# Side-chain substitutions in a minibinder against a Pseudobacteroides ATPase

The target is an E1-E2 type ATPase from Pseudobacteroides, and the sequence used here may represent one domain of it.

Target sequence: MGIIINKGTSFKNKNLHLKNYNMESYIDKVYLDGRLKDASMVNEQDKSFGVFMHSLILSNTIDLEKYEIGVCRRKEDKLKKAVLTYAESMGFDTKLIESIAPKLPGLDINHDNRFSSSVHLINGELRVVIRGAAEYMFRSCTHILIESRFVRVTRKVLREVYDTFKYMAAKGMDVYAVALRDLSSLPENFNDNFLRSNLALVSLIGVNKKLRANKNAGI

Starting minibinder, 65 residues: MNVREQFEYSAKLQRRFKKKGYNLLVQYTKEGEFIFYIQDIAYPNDPLKRVSGDKAFEILEEILS

The two are predicted to dock like this:
Amino acid sequence: MGIIINKGTSFKNKNLHLKNYNMESYIDKVYLDGRLKDASMVNEQDKSFGVFMHSLILSNTIDLEKYEIGVCRRKEDKLKKAVLTYAESMGFDTKLIESIAPKLPGLDINHDNRFSSSVHLINGELRVVIRGAAEYMFRSCTHILIESRFVRVTRKVLREVYDTFKYMAAKGMDVYAVALRDLSSLPENFNDNFLRSNLALVSLIGVNKKLRANKNAGI
Amino acid sequence: MNVREQFEYSAKLQRRFKKKGYNLLVQYTKEGEFIFYIQDIAYPNDPLKRVSGDKAFEILEEILS
């Protein structure tokens, strides 16, 4: 990004330093248990709270080095920071959760911002955790998390999920889906094609942006 | 046994420990080492038994036998 030039004047050092805008991404809305709510209103009284928070935290384990340098990497970095901040504000020790759900090496899948996945060992299962732009994930989900249970999606439920996506997108949010697939063993052909079907939708998250004051303000 | 097979075996061990009333907690270090902790489900606040090292899988099998 180039130099900010004030009033067409060229090359004054003042503008090089002072106009660093911090666009912070944050989780604004969560669709969980068939309901859209403010992210701040999600808590332990939601029956799916544990599955949601653990899945969200594990979805945040893919290495940024897997992304090409550029817009997609910067967007993923901001998303990772938003998820980390949210999980920690909810009282979760993200490092502990990651440590007892170890990621299998060499199995991360990354398709820019369309989706990414990692595989974790949890309670005798290999859990594939998928996160991506919601519009690319709807058709891959056969089940949805409702009241701590995965139930088969219907045409009506898919329409409600899609309408919820549209609502958040119309408000200017980036909308991501978090999904799971539990396996007792990995298939011989584990690849992104395997992950285009038979997913269980955990949630949608609506990510918004806010401008933060320059931390040198008032000097 | 390659790392994928070690993770699949660890999943099977977790299920076998669970049937005997234990959680088997699994960690995998950046150095490529497995560390296991055994938790009695009935006494979750008891100190966990740690199992690690080159013979970790053999030790876990002995505990299950």
């Amino acid at each position: 990004m180039g130099i900010i030039i004030n009033k067409g004047t060229s090359f004054k050092n003042k503008n090089l330093h002072l106009k660093n805008y911090n666009m912070e991404s944050y989780i604004d809305k969560v669709y969980l248990d068939g309901r859209l709510k403010d992210a701040s209103m999600v808590n332990e009284q939601d029956k799916s709270f544990g599955v949601f928070m653990h899945s969200l935290i594990l979805s945040n384990t893919i290495d940024l080095e897997k992304y090409e340098i550029g817009v997609c990497r910067r967007k993923e970095d901001k998303l990772k920071k938003a998820v980390l901040t949210y999980a920690e504000s909810m009282g979760f020790d993200t490092k502990l959760i990651e440590s007892i759900a170890p990621k299998l090496p060499g199995l991360d899948i990354n398709h820019d911002n369309r989706f990414s996945s990692s595989v974790h060992l949890i309670n005798g299962e290999l859990r594939v955790v998928i996160r991506g732009a919601a519009e690319y994930m709807f058709r891959s989900c056969t089940h949805i998390l409702i009241e701590s249970r995965f139930v088969r999606v219907t045409r009506k439920v898919l329409r409600e999920v899609y309408d919820t996506f549209k609502y958040m997108a119309a408000k200017g949010m980036d909308v991501y889906a978090v999904a799971l697939r539990d396996l007792s063993s990995l298939p011989e052909n584990f690849n992104d094609n395997f992950l285009r079907s038979n997913l269980a939708l955990v949630s949608l998250i609506g990510v918004n942006k806010k401008l933060r004051a320059n931390k040198n303000a008032g000097i | 046994m390659n790392v994928r097979e070690q993770f699949e075996y660890s999943a099977k061990l977790q299920r076998r420990f669970k049937k005997k009333g234990y959680n088997l907690l699994v960690q995998y270090t950046k150095e490529g080492e497995f560390i296991f902790y055994i938790q009695d489900i009935a006494y979750p606040n008891d100190p966990l038994k740690r199992v690690s090292g080159d013979k970790a899988f053999e030790i876990l099998e002995e505990i299950l036998s």

The site consists largely of loops. Target residues P102 to P105, together with L121 on a strand, offer a mostly nonpolar surface, while the loops at G124 and L186 expose backbone for hydrogen bonding. The binder meets them with its first helix (V3, R4, F7, E8, A11, Q14 and R15) and its first strand (V26 and Y28).

All structures and outcomes here are predictions, untested by experiment. Each variant is built on the working design, the best one so far, and compared with it.

## E5K and L25I

Together, E5K and L25I give a predicted gain. Binder position 5 makes no lasting target contact with either charge. On the first strand, however, I25 rests against target I100, whereas L25 had no stable partner. Isoleucine branches closer to the backbone and generally suits strands, so this new nonpolar contact is the likelier cause, although the pair does not isolate it. Both substitutions are carried forward.

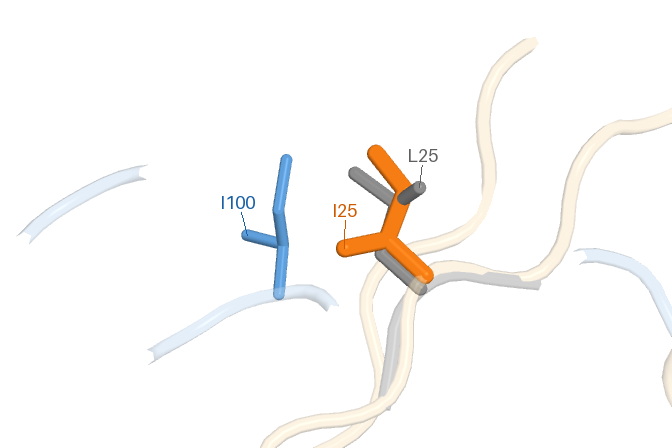
L25I beside target I100, with the old side chain in gray, the new one in orange and the target in blue. Dashes in these pictures mark polar contacts in a single prediction; the text counts only contacts that most of the models share.

## F7M and Q27N

The combination of F7M and Q27N is computed to be strongly unfavorable. In the working design, F7 lies against target P102, K103, L104, P105 and L121, while Q27 only grazes S99, I100 and P102. The variant cannot be placed reliably on the target and is discarded. Flexible methionine may fill the patch less well than a flat ring, but Q27N could also contribute.

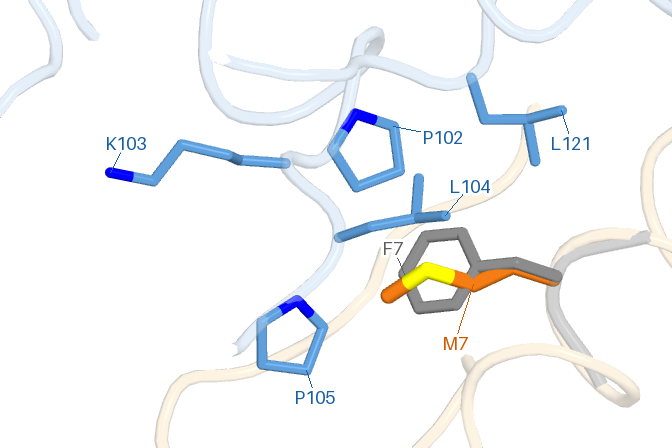
F7M overlaid on the working design's pose, with target P102 to P105 and L121.

## K19R and D40N

With K19R and D40N, the modelled interaction gets stronger. Neither binder position holds a target contact before or after, and elsewhere binder Q14 stops touching target N123. The contacts do not explain the gain. Both substitutions join the working design.

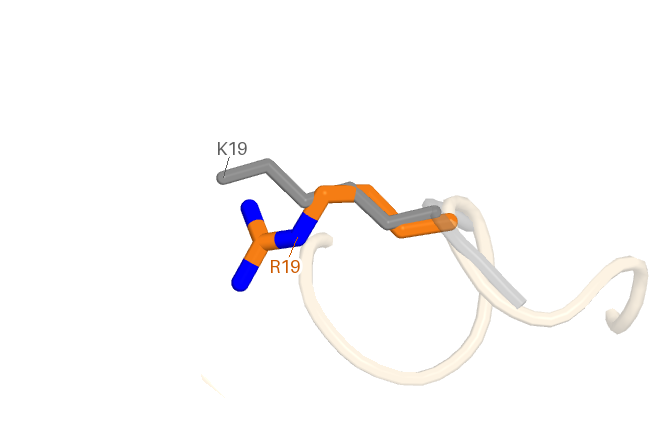
K19R, with no target residue near enough to draw.

## S52E and A56S

Introducing S52E and A56S brings a large predicted loss. Position 52 lies in a binder loop and position 56 in the second helix, and neither engages the target in either form, so the contacts offer no explanation. The working design stays as it is.

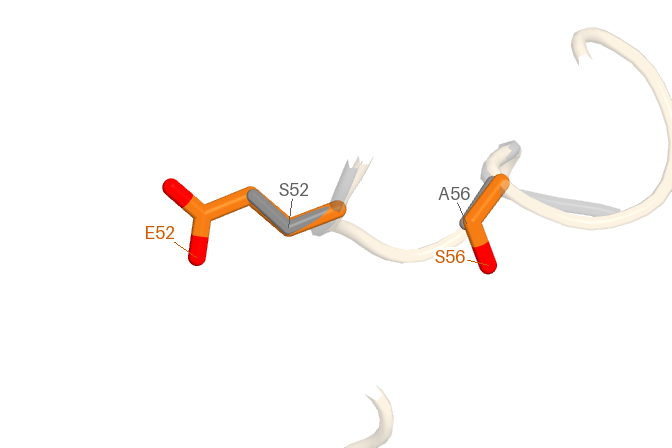
S52E and A56S, with no target residue within drawing range.

## R4Y, K5E, S52E and A56S

The set R4Y, K5E, S52E and A56S is predicted to be beneficial. In the working design, R4 only leans on target L186. Y4 keeps that contact, reaches L107 and forms a hydrogen bond to the backbone of P105, while binder F7 loses its contact with target K103. Tyrosine plausibly suits this spot because it offers a ring to the two leucines along with a polar group.

The other three positions remain out of steady contact, and S52E with A56S has just been computed as unfavorable. That points to R4Y as the source of the gain without proving it. All four are kept, which returns position 5 to its original glutamate.

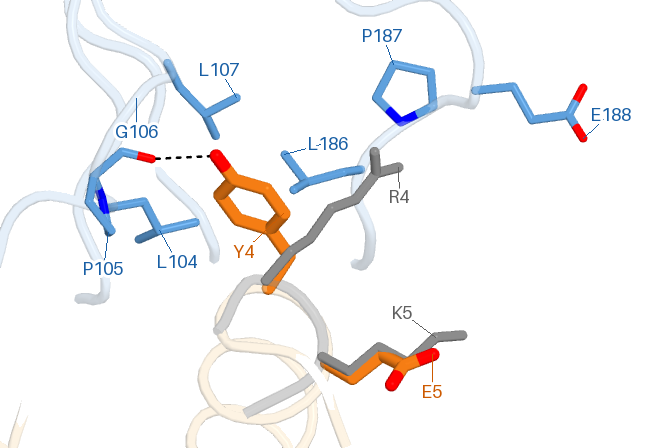
R4Y and K5E, with target L104 to L107 and L186 to E188.

## V3W and A11F

The modelled interaction gets much weaker with V3W and A11F. Both original residues are small and lie on the binding face of the first helix, V3 against target P105 and A11 against G124. Because glycine has no side chain, A11 sits next to the target backbone itself. Aromatic rings may not fit in these places, though the variant yields no dependable complex in which to check. It is set aside.

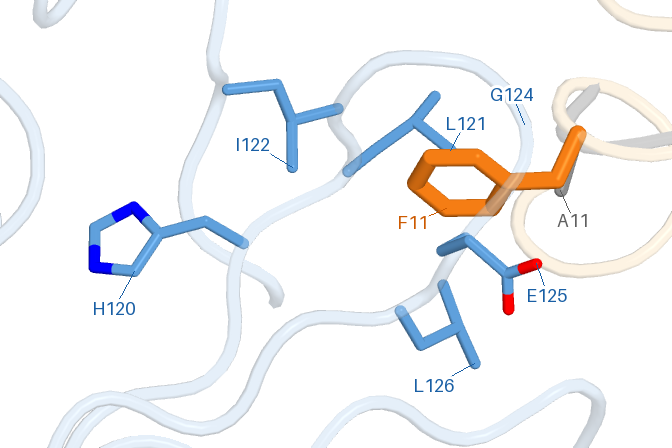
A11F superposed on the working design's pose, near target L121, I122, G124, E125 and L126.

## F7Y and E8K

F7Y with E8K is predicted to be highly deleterious. Binder F7 now contacts target P102, L104, P105 and L121, and E8 touches S185 and hydrogen bonds to the L186 backbone. The variant's position on the target is uncertain. A hydroxyl may be costly to bury in the nonpolar patch, and the charge reversal may break the backbone hydrogen bond. Neither substitution is retained.

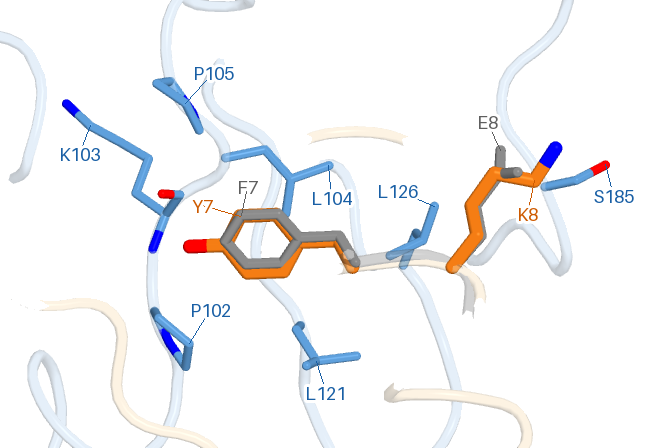
F7Y and E8K overlaid on the working design's pose, with target P102 to P105, L121, L126 and S185.

## Q14R, R15Y, Q27N and Y28F

A large predicted loss follows Q14R, R15Y, Q27N and Y28F. In the working design, Q14 and R15 both hydrogen bond to the backbone of target G124, and Q14 also touches L121. Binder Y28 lies against target P102 and P105, while Q27 is peripheral. Replacing both partners of G124 may release that loop, but with no reliable arrangement for the variant, the strand substitutions cannot be excluded. All four are dropped.

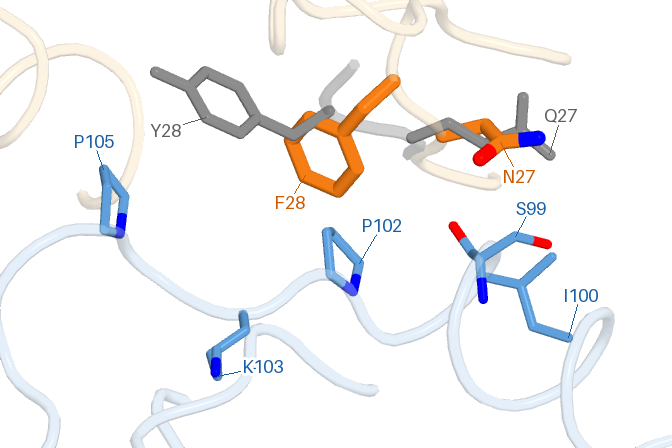
Y28F and Q27N placed on the working design's pose, with target S99, I100, P102, K103 and P105.

## V3F and Y4H

Pairing V3F with Y4H is computed to be very unfavorable. Binder V3 and Y4 both engage target P105, and Y4 also spans L107 and L186. The new contacts cannot be assigned with confidence. Histidine, smaller and more polar, may cover the leucines poorly, and phenylalanine may crowd the proline. V3 and Y4 stay.

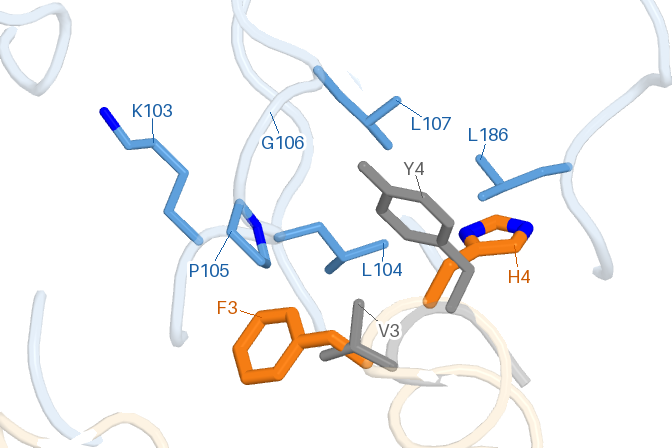
Y4H and V3F superposed on the working design's pose, with target K103 to L107 and L186.

## V3L, Y4W, A11K and V26I

V3L, Y4W, A11K and V26I make the modelled interaction far weaker. Each enlarges a binder residue already touching the target: V3 at P105, Y4 at L107 and L186, A11 at G124 and V26 at L121. No trustworthy complex emerges, so crowding is only an inference, as is loss of the hydrogen bond from Y4. The variant is not adopted.

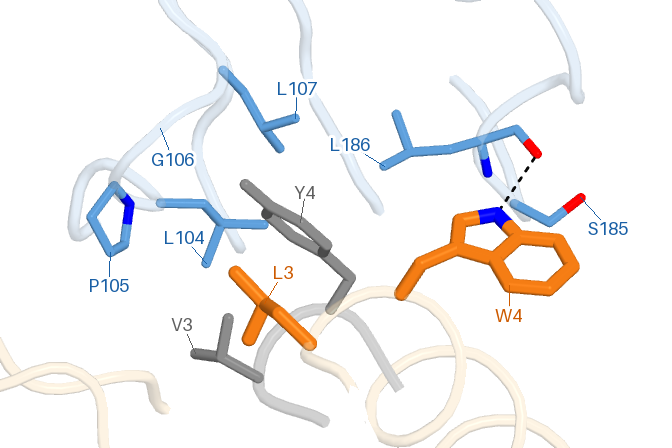
Y4W and V3L, with target L104 to L107, S185 and L186.

## F7Y and S10N

Combining F7Y with S10N gives a large predicted loss. Binder S10 only brushes target L121, whereas F7 sits in the middle of the nonpolar patch. As with the earlier F7Y variant, the binding mode is unresolved. The recurrence casts suspicion on the added hydroxyl, although both variants carry a second substitution. The working design is unchanged.

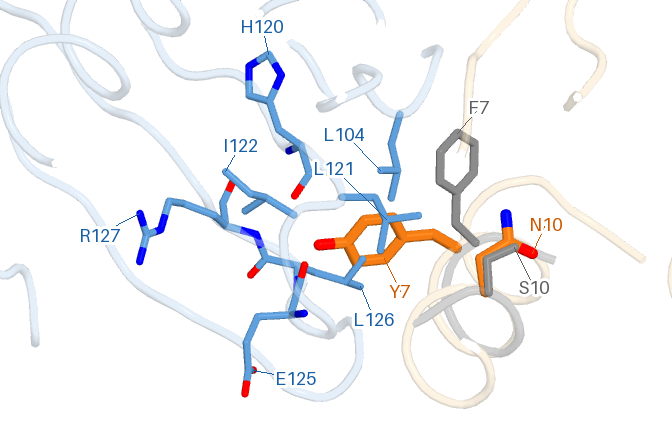
F7Y and S10N overlaid on the working design's pose, near target L104, L121, I122 and L126.

## V3I, F7W, E8Y and A11M

The variant bearing V3I, F7W, E8Y and A11M is predicted to be severely deleterious. The original residues form a stripe along the binder helix, meeting the target patch around P105 and the loops at L186 and G124. Added bulk along this stripe could hold the helix away from the site, but the model is too uncertain to show it. None is carried forward.

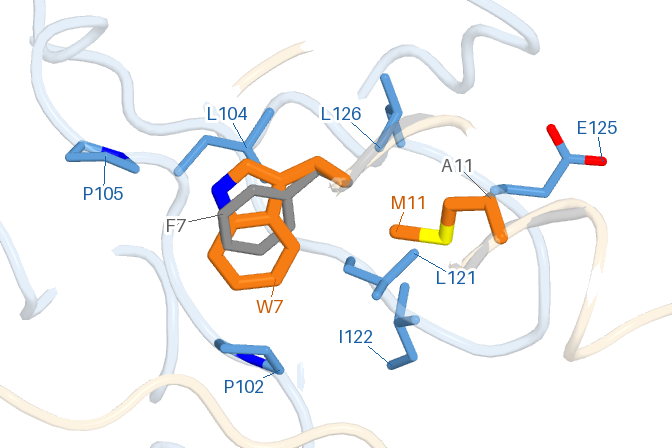
F7W and A11M placed on the working design's pose, near target P102, L104, P105, L121 and L126.

## E8T, A11Q, Q14M and Q27V

With E8T, A11Q, Q14M and Q27V, the modelled interaction weakens sharply. Binder E8 and Q14 hydrogen bond to the target backbone at L186 and G124, respectively, A11 adjoins G124, and Q27 makes only glancing contact. The variant has no well-defined placement. Threonine may be too short to reach, methionine lacks the amide of glutamine, and Q11 may need more room than is available. The set is discarded.

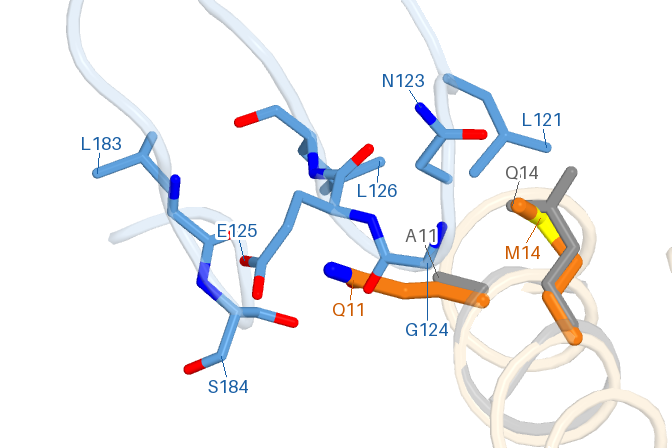
Q14M and A11Q superposed on the working design's pose, near target L121 and N123 to L126.

## Y4R and I25L

Restoring two starting residues through Y4R and I25L is computed to be strongly unfavorable. R4 touches target L186 and hydrogen bonds to the backbone of L186 and P187, and binder F7 regains target K103. However, position 4 gives up P105 and L107, and position 25 gives up I100. The recovered contacts apparently do not make up for those lost, though the two reversions cannot be weighed separately. Y4 and I25 remain.

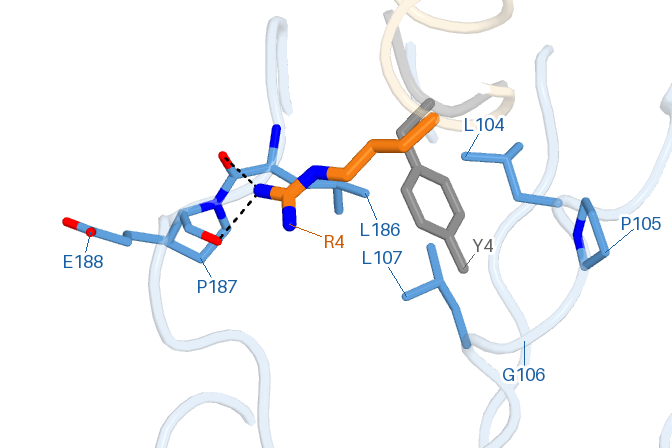
Y4R, with target L104 to L107 and L186 to E188.

## F7V and R15Q

F7V and R15Q produce a large predicted loss. Valine is probably too small to span target P102, L104, P105 and L121 as F7 does, and glutamine may not reproduce the hydrogen bond from R15 to target G124. The variant gives no credible bound geometry to distinguish these causes, and it is not kept.

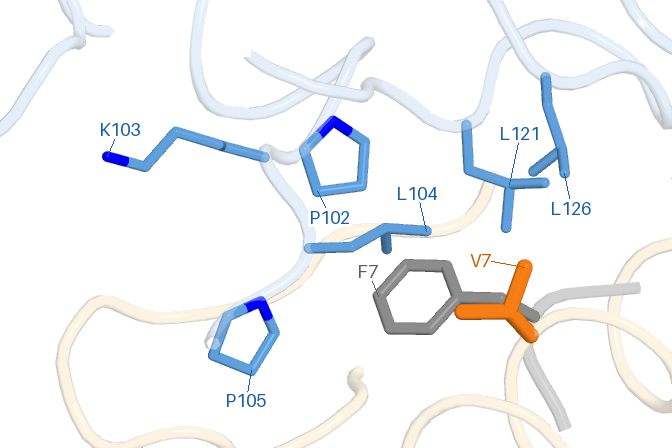
F7V, with target P102 to P105, L121 and L126.

## The design with R4Y, K19R, L25I, D40N, S52E and A56S

The best design overall carries these six substitutions, and its modelled interaction is much stronger than that of the starting binder. Its interface is predicted with confidence.

Final sequence: MNVYEQFEYSAKLQRRFKRKGYNLIVQYTKEGEFIFYIQNIAYPNDPLKRVEGDKSFEILEEILS

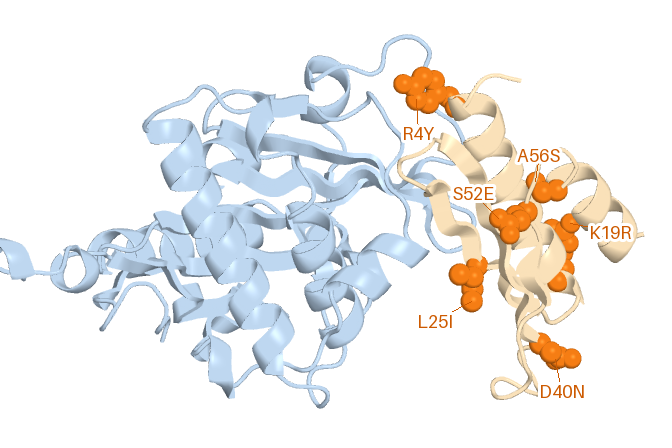
The final complex, with the target in pale blue, the binder in pale orange and side chains that differ from the start as orange spheres.

## What this target wants from a binder

The predictions favor closely fitted nonpolar side chains against the target's prolines and aliphatic residues. Binder position 7 appears best served by phenylalanine, which covers target P102, L104, P105 and L121. Tyrosine at position 4 links L107 and L186 to the P105 backbone, and isoleucine at position 25 extends the interface to I100. Binder V3, V26 and Y28 complete this surface.

The modelled hydrogen bonds all go to target backbone. Beyond Y4, the favored arrangement keeps glutamate at binder position 8 for target L186, and glutamine at 14 and arginine at 15 for G124, with a small alanine at 11 beside that glycine.

The predictions disfavor variants that enlarge V3 or A11, replace Y4 or F7 even with other aromatics, or exchange E8, Q14 or R15. These preferences are inferred from grouped substitutions, and the contacts supply no rule for binder positions 19, 40, 52 and 56.